Scientist: The target is a PqqD family protein from Aquirufa: MNYIFNEERVLLTQLGEEGVLYDIQTNEYFTLNETLFIIVDGIKNGLTLTEIGEVLMNQYDIDKELCHQEMTKGIQQLLEKDIISEQKNA

The starting binder is a nanobody: QWQLVESGGGLVQAGGSLRLSCTASGFPIRFHIMGWYRQTAGNEREWVAFISSKGKTTYADSVKGRFTISRDNAKNTVYLQMNSLKPEDTAVYYCAAIDPRRFAKSWGQGTPVTVSS

Here is the predicted structure of the unmutated complex.
């Protein structure tokens, strides 16, 4: 499952370890905690979910199962707000 | 300028062992997540193992218990010890470095491994 960052619609700005998104279409701001920022920025830079998970486990002292749970929650939130889109391979 | 260079690949009998090395030049690896991937003809690269900047390791299920990743930051080198090799392990093995602060991924050129039955 591949995801893409909707960079034609959403601007990402880093603020320390967190981030802010500006949605050009809705003129709304959305704050990203550290975990969501890592997920979004990783997707923007073409990392796989496995690689993003390794970055999260490198940054936090969490096990693989907790990391998977947090990533699943984060991905779902980002999809609901159209920050990322699902890209199906043929 | 900067690069990753893999070595240690070759031909080995099933059940045998090989140790792959990957040396970085142009940048220190001490802050990077280091990893190994492999690729067979006609397929995408498959993740094999990661080692965090703090030494925590993770492995793909297909190699767990047989492969060991390690790092030597003083030599700027990461290793993959491959034991109990199977013909299914035949692939080109690639070293990778992930900068967790820039989310930049770098690849080596690959080293071929052939495991004969």
């Amino acid at each position: 499952m591949n995801y893409i960052f909707n960079e034609e619609r959403v601007l990402l700005t880093q603020l320390g370890e967190e981030g802010v998104l500006y949605d050009i279409q809705t003129n709304e701001y959305f704050t990203l905690n550290e975990t969501l920022f890592i997920i979004v920025d990783g997707i923007k830079n073409g990392l796989t979910l496995t690689e993003i998970g390794e970055v999260l486990m490198n940054q936090y002292d969490i096990d693989k199962e907790l990391c998977h749970q947090e990533m699943t929650k984060g991905i779902q939130q980002l999809l609901e707000k159209d920050i990322i889109s699902e890209q199906k391979n043929a | 300028q900067w690069q990753l260079v893999e070595s240690g690949g070759g031909l080995v009998q099933a059940g045998g062992s090989l140790r792959l090395s990957c040396t970085a030049s142009g940048f220190p690896i001490r802050f990077h997540i280091m990893g190994w991937y492999r690729q067979t003809a006609g397929n995408e690269r498959e993740w094999v193992a990661f080692i965090s900047s703090k030494g925590k390791t993770t492995y793909a299920d297909s190699v767990k218990g047989r492969f060991t990743i390690s790092r030597d930051n003083a030599k700027n080198t990461v290793y993959l010890q491959m034991n109990s090799l199977k013909p299914e392990d035949t692939a080109v093995y690639y070293c990778a470095a992930i900068d967790p602060r820039r989310f930049a991924k770098s690849w080596g050129q690959g080293t071929p491994v052939t495991v004969s039955s």

Where is the site?

Colleague: It is a mostly helical stretch of the target from F37 to K64, mixing hydrophobic side chains with acidic ones such as D41, E51 and E54. Numbering runs sequentially along each chain, without an antibody scheme. Every structure and binding outcome here is computed rather than measured. The starting nanobody has no reliable placement on the target.

Scientist: Is the mutant with F50Y in CDR2 and P100R in CDR3 a stronger or weaker binder than the start?

Colleague: A weaker one, as predicted. It adds a hydroxyl and trades a rigid proline for a flexible cation, but neither design docks clearly enough to show why that hurts.

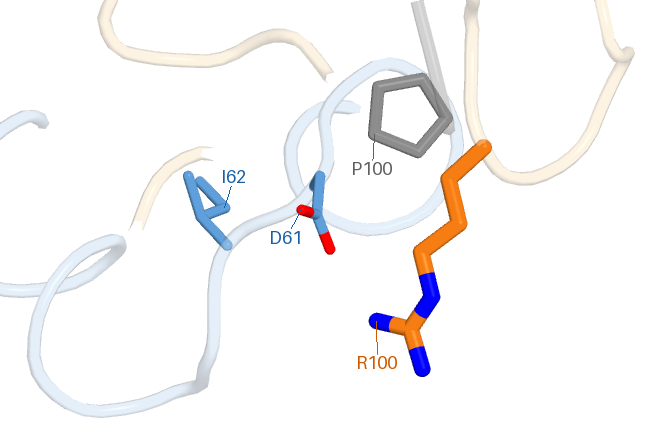
P100R near target D61 and I62, with the old binder laid onto the new pose, the old side chain gray, the new one orange and target residues blue. The close-ups each come from a single predicted structure, whose polar contacts are dashed; some don't hold up in repeat predictions, and the text doesn't count them.

Scientist: What's the verdict on F103Y in CDR3?

Colleague: Unfavourable, with weaker predicted binding. The ring gains only a hydroxyl, and there are no dependable contacts to explain the loss.

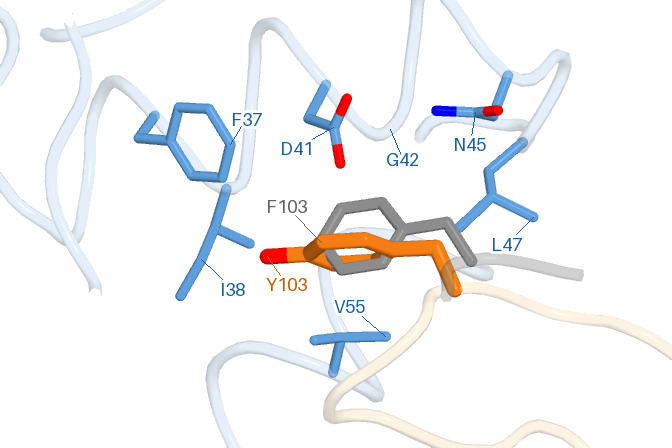
F103Y near target F37, I38 and D41.

Scientist: Is I33Y in CDR1, together with F103A, predicted to bind more strongly?

Colleague: No, it appears to bind more weakly. One loop gains a ring and another loses one, but the placement stays uncertain, and so does the cause.

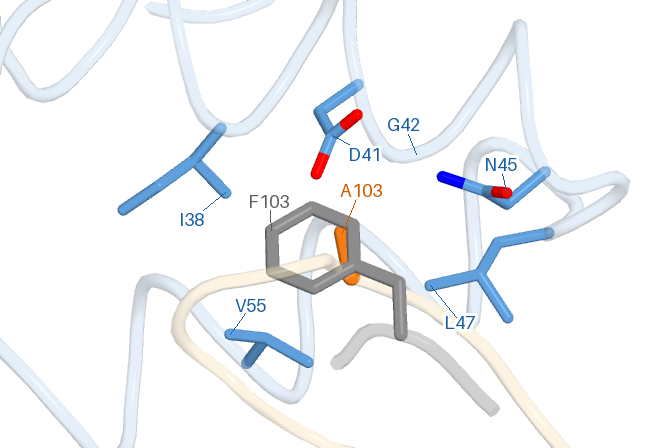
F103A near target I38, D41 and V55.

Scientist: With T58N in CDR2, is binding tightened or loosened?

Colleague: Tightened, in the model. The nanobody now takes a definite pose, with its N58 hydrogen bonding to target E54 and K64. An amide can both donate and accept, and probably bridges that pair better than threonine. This mutant becomes the current lead.

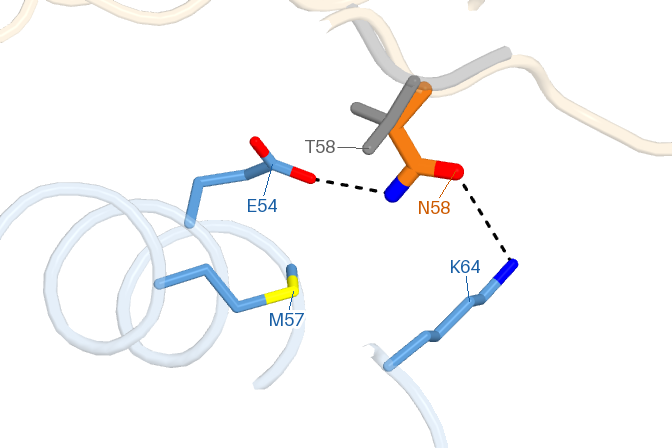
T58N near target E54, M57 and K64.

Scientist: Do I98P and R101S in CDR3 make a stronger or weaker binder than the current lead?

Colleague: A far weaker one is predicted, with no settled pose. Binder I98 rests against target E51, while R101 has no consistent partner. Proline may disturb the packing or the loop, though either mutation could be responsible.

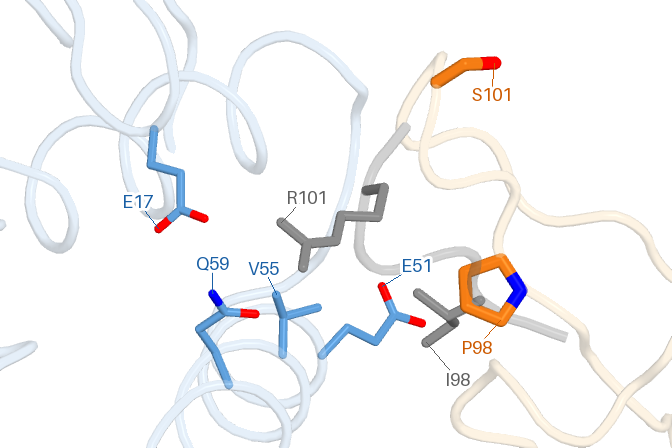
I98P and R101S laid onto the earlier design's pose, near target E17, E51, V55 and Q59.

Scientist: What's the verdict on I98R alone?

Colleague: Very unfavourable for predicted binding. The packing against target E51 goes, along with any clear pose. Arginine seems a natural partner for glutamate, but this spot may need isoleucine's compact shape.

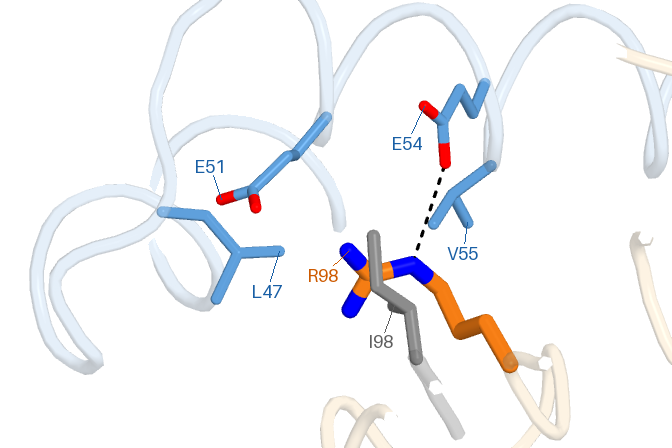
I98R near target L47, E51 and E54.

Scientist: Is K56Y in CDR2, with R101Q, expected to bind more strongly?

Colleague: No, it appears far weaker. Binder K56 hydrogen bonds to the backbone of target I62, whereas the mutant cannot be placed reliably. Losing that bond may matter, but R101Q could contribute.

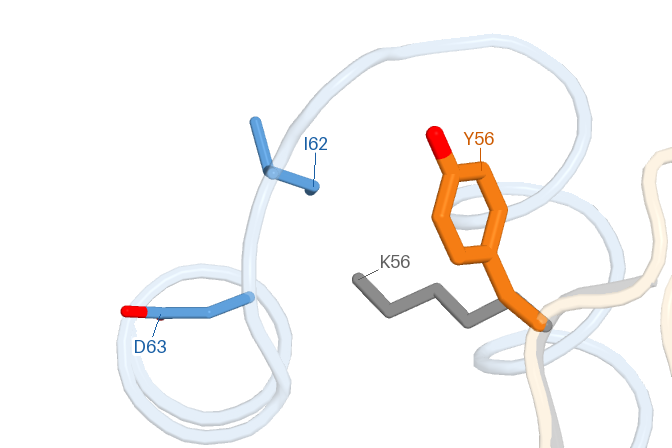
K56Y near target I62 and D63.

Scientist: Does F50K tighten or loosen binding?

Colleague: It loosens it greatly, by prediction. Binder F50 lies against target T50, E51 and E54. Lysine leaves the docking unresolved, suggesting that a complementary charge cannot replace the ring's broad face.

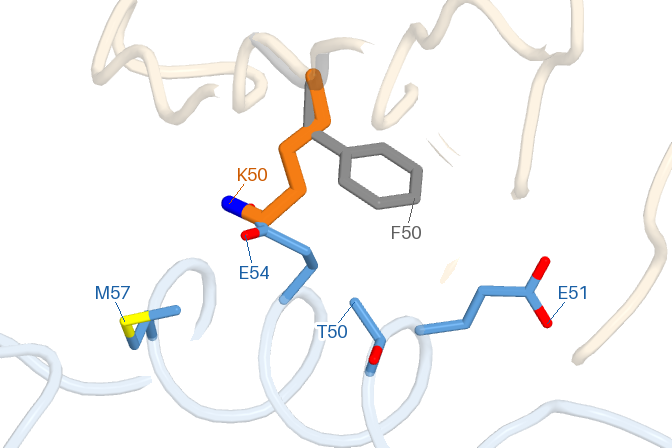
F50K laid onto the earlier design's pose, near target T50, E51 and E54.

Scientist: And F50I: stronger or weaker?

Colleague: Far weaker in the model, again without a defined pose. Isoleucine is still hydrophobic, so packing here probably depends on size and flatness too.

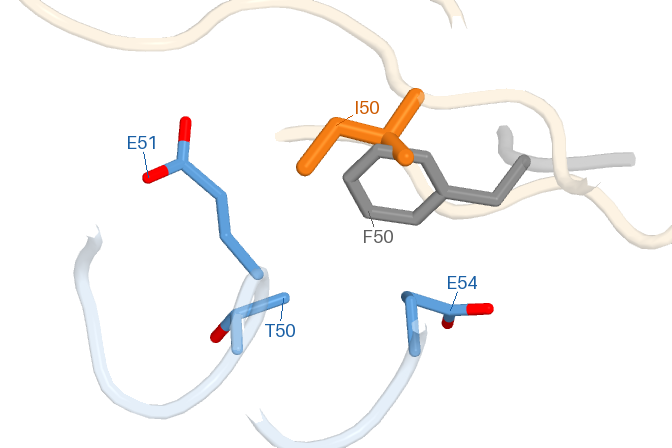
F50I near target T50, E51 and E54.

Scientist: What's the verdict on I33F?

Colleague: Unfavourable, with much weaker computed binding. Binder I33 nestles against target E54, V55 and N58. The mutant has no clear fit, perhaps because a ring crowds that helix.

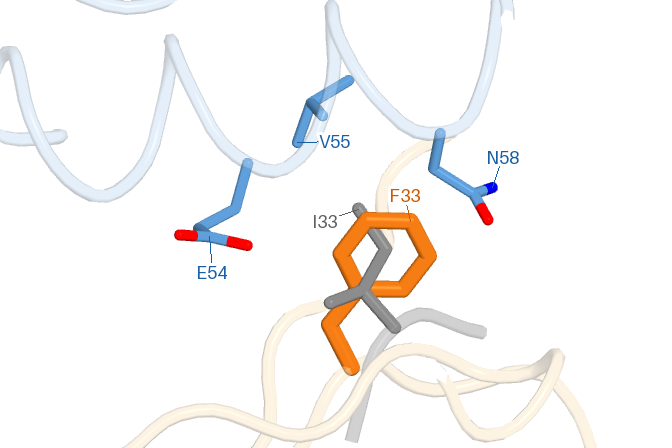
I33F near target E54, V55 and N58.

Scientist: Are S52L and N58F, both in CDR2, predicted to strengthen binding?

Colleague: No, it appears far weaker, and the pose becomes uncertain. Binder S52 only grazes target N58, while binder N58 bonds to target E54 and K64. Phenylalanine cannot make those bonds, although leucine's bulk may also hurt.

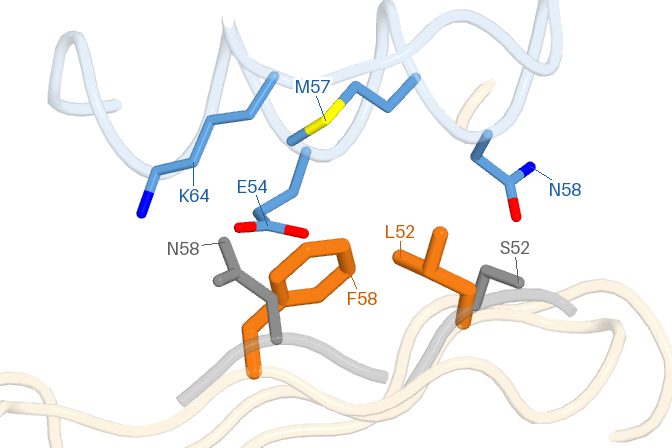
N58F and S52L near target E54, N58 and K64.

Scientist: With N58E in the binder, is binding tightened or loosened?

Colleague: Loosened, going by the prediction. The bonds to target E54 and K64 give way to an unreliable placement. Glutamate could pair with the lysine, but may be too long to do so while avoiding E54.

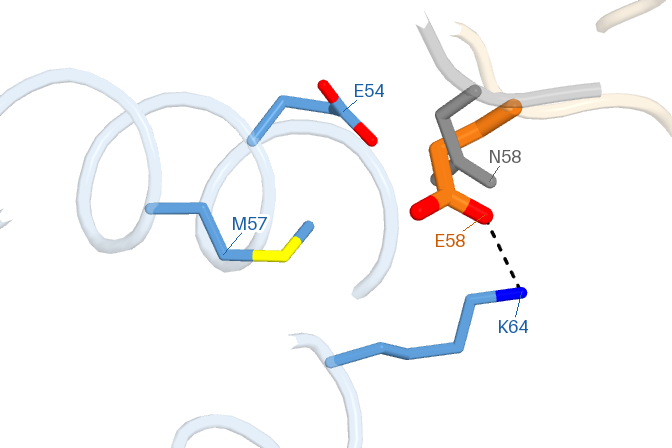
N58E near target E54, M57 and K64.

Scientist: Which better describes K105N in CDR3, stronger or weaker?

Colleague: Much weaker, as modelled. Binder K105 packs against target E51 and forms a salt bridge with it. Asparagine lacks both the reach and the charge, which plausibly explains why no firm pose remains.

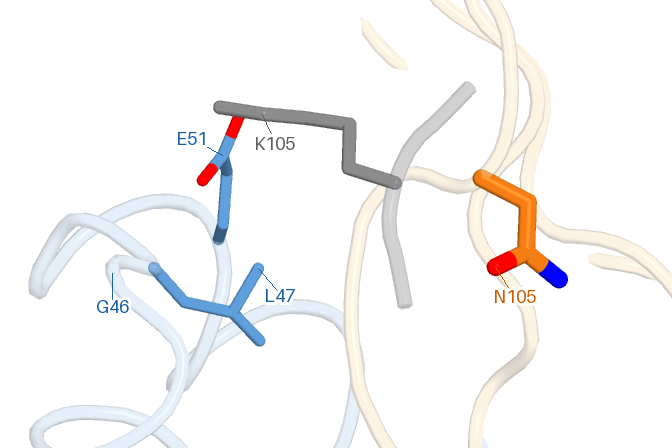
K105N near target G46, L47 and E51.

Scientist: What's the verdict on binder N58S with P100L?

Colleague: Strongly unfavourable for predicted binding, with the docking unresolved. Serine may be too short to bridge target E54 and K64. Binder P100 only brushes target V55 and N58, but could be shaping CDR3, so the blame cannot be assigned.

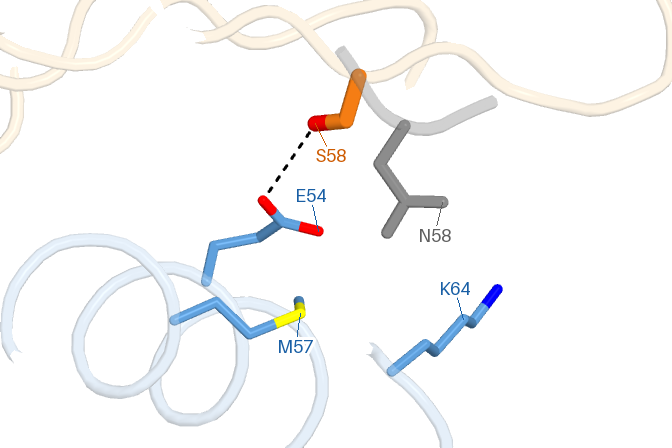
N58S near target E54, M57 and K64.

Scientist: Is S53T in CDR2, with F103H, predicted to bind more strongly?

Colleague: Yes, it appears far stronger. Binder T53 keeps serine's two hydrogen bonds to target N58 and adds packing there. Binder F103 lies against target I38, D41, G42, N45 and V55. H103 instead contacts F37, I38 and D41, hydrogen bonds to D41 and makes a backbone hydrogen bond with N45. A polar ring seems suited to this partly acidic patch.

Binder R102 also gains a backbone hydrogen bond with target N45, and binder K105 now touches target L47. Neither mutation can be credited alone, and both join T58N in the current lead.

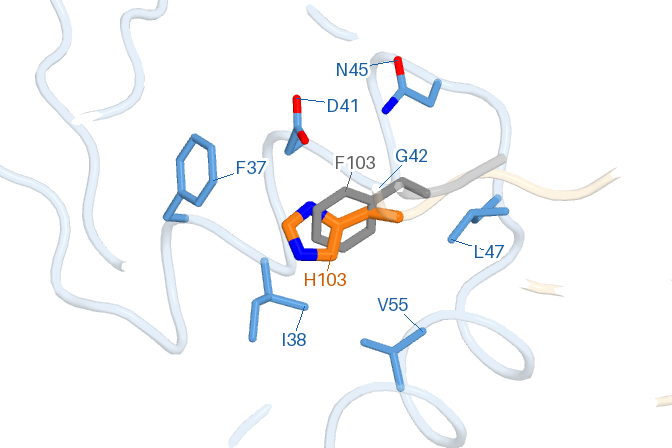
F103H near target F37, I38, D41 and N45.

Scientist: Do F50N and T53H together tighten or loosen binding?

Colleague: They loosen it sharply in the prediction, leaving no trustworthy pose. The binder loses the ring against target E51 and E54, and the threonine that fits target N58. Either loss might be enough.

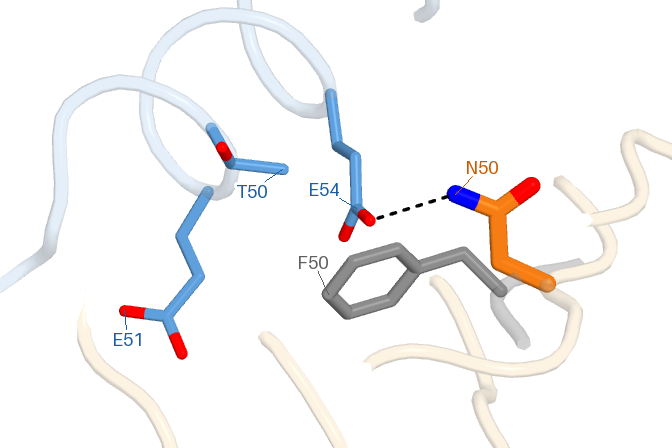
F50N near target T50, E51 and E54.

Scientist: Is the binder's N58D mutant stronger or weaker?

Colleague: Neither; it is predicted to bind about equally. Asparagine's hydrogen bonds give way to a salt bridge with target K64 and packing against the like-charged target E54. Attraction and repulsion may roughly cancel. The current lead keeps N58.

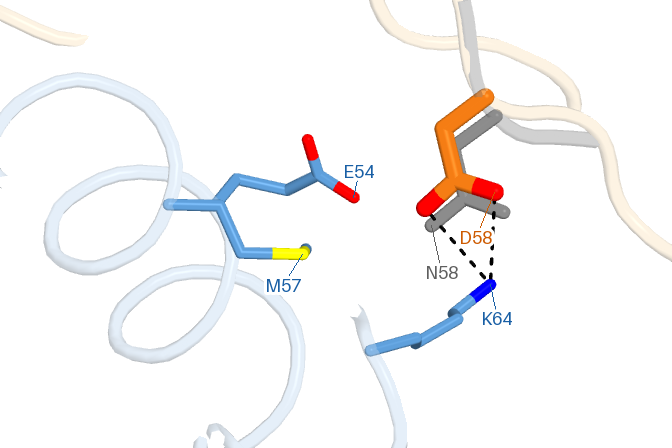
N58D near target E54, M57 and K64.

Scientist: What's the verdict on K105R?

Colleague: Favourable: predicted binding improves. Arginine keeps the packing against target L47 and E51 and the salt bridge with E51, and adds a hydrogen bond to the backbone of target G46. Its broad guanidinium group probably lets it serve both partners. The current lead takes this mutation.

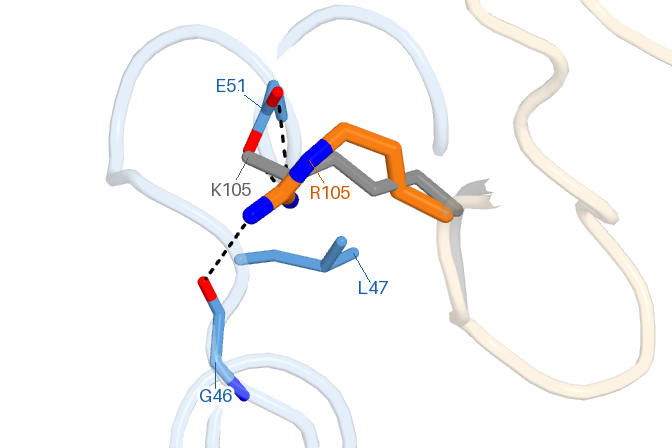
K105R near target G46, L47 and E51.

Scientist: Is S52R with R105F expected to bind more strongly?

Colleague: No, it appears far weaker and has no definite placement. Phenylalanine cannot keep the bonds to target E51 and G46, and arginine may crowd the spot where binder S52 skims target N58. Their effects cannot be separated.

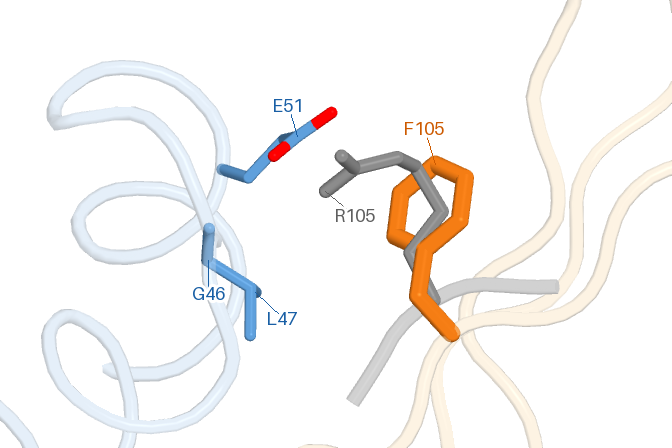
R105F near target G46, L47 and E51.

Scientist: Which design ranks highest overall?

Colleague: The one carrying S53T, T58N, F103H and K105R. Its interface is modelled with confidence, and it is predicted to bind far better than the start: QWQLVESGGGLVQAGGSLRLSCTASGFPIRFHIMGWYRQTAGNEREWVAFISTKGKTNYADSVKGRFTISRDNAKNTVYLQMNSLKPEDTAVYYCAAIDPRRHARSWGQGTPVTVSS

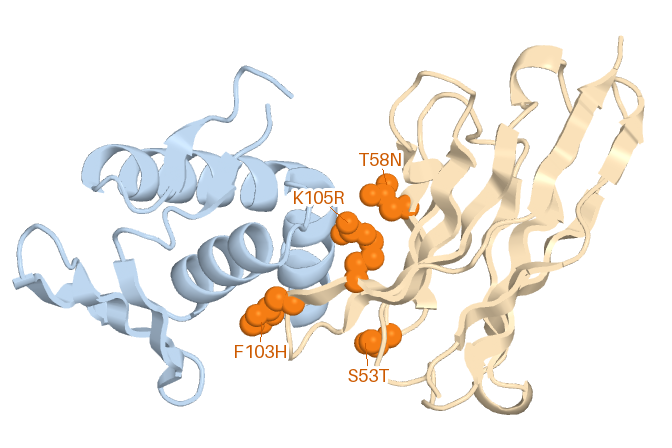
The final complex, with the target pale blue, the binder pale orange and side chains that differ from the start as orange spheres.

Scientist: So what does this target want from a binder?

Colleague: The predictions favour close packing flanked by well-placed polar groups. Binder I33, F50 and I98 cover the target helix bearing E51 and E54, helped by framework W47 against target T50 and framework Y37 hydrogen bonding to E51. In CDR2, they favour a small hydroxyl side chain at 53 for target N58, and asparagine at 58, which bonds to target E54 in the final design, with aspartate about as good. In CDR3, the best design offers histidine at 103 to target D41, and arginine at 105 to target E51 and G46.

The predictions argue against replacing the binder's phenylalanine at 50, putting a ring at 33, lengthening 58 or removing the long cation at 105. Although the site is acidic, they also disfavour trading the packing residues at 50 and 98 for positive charge.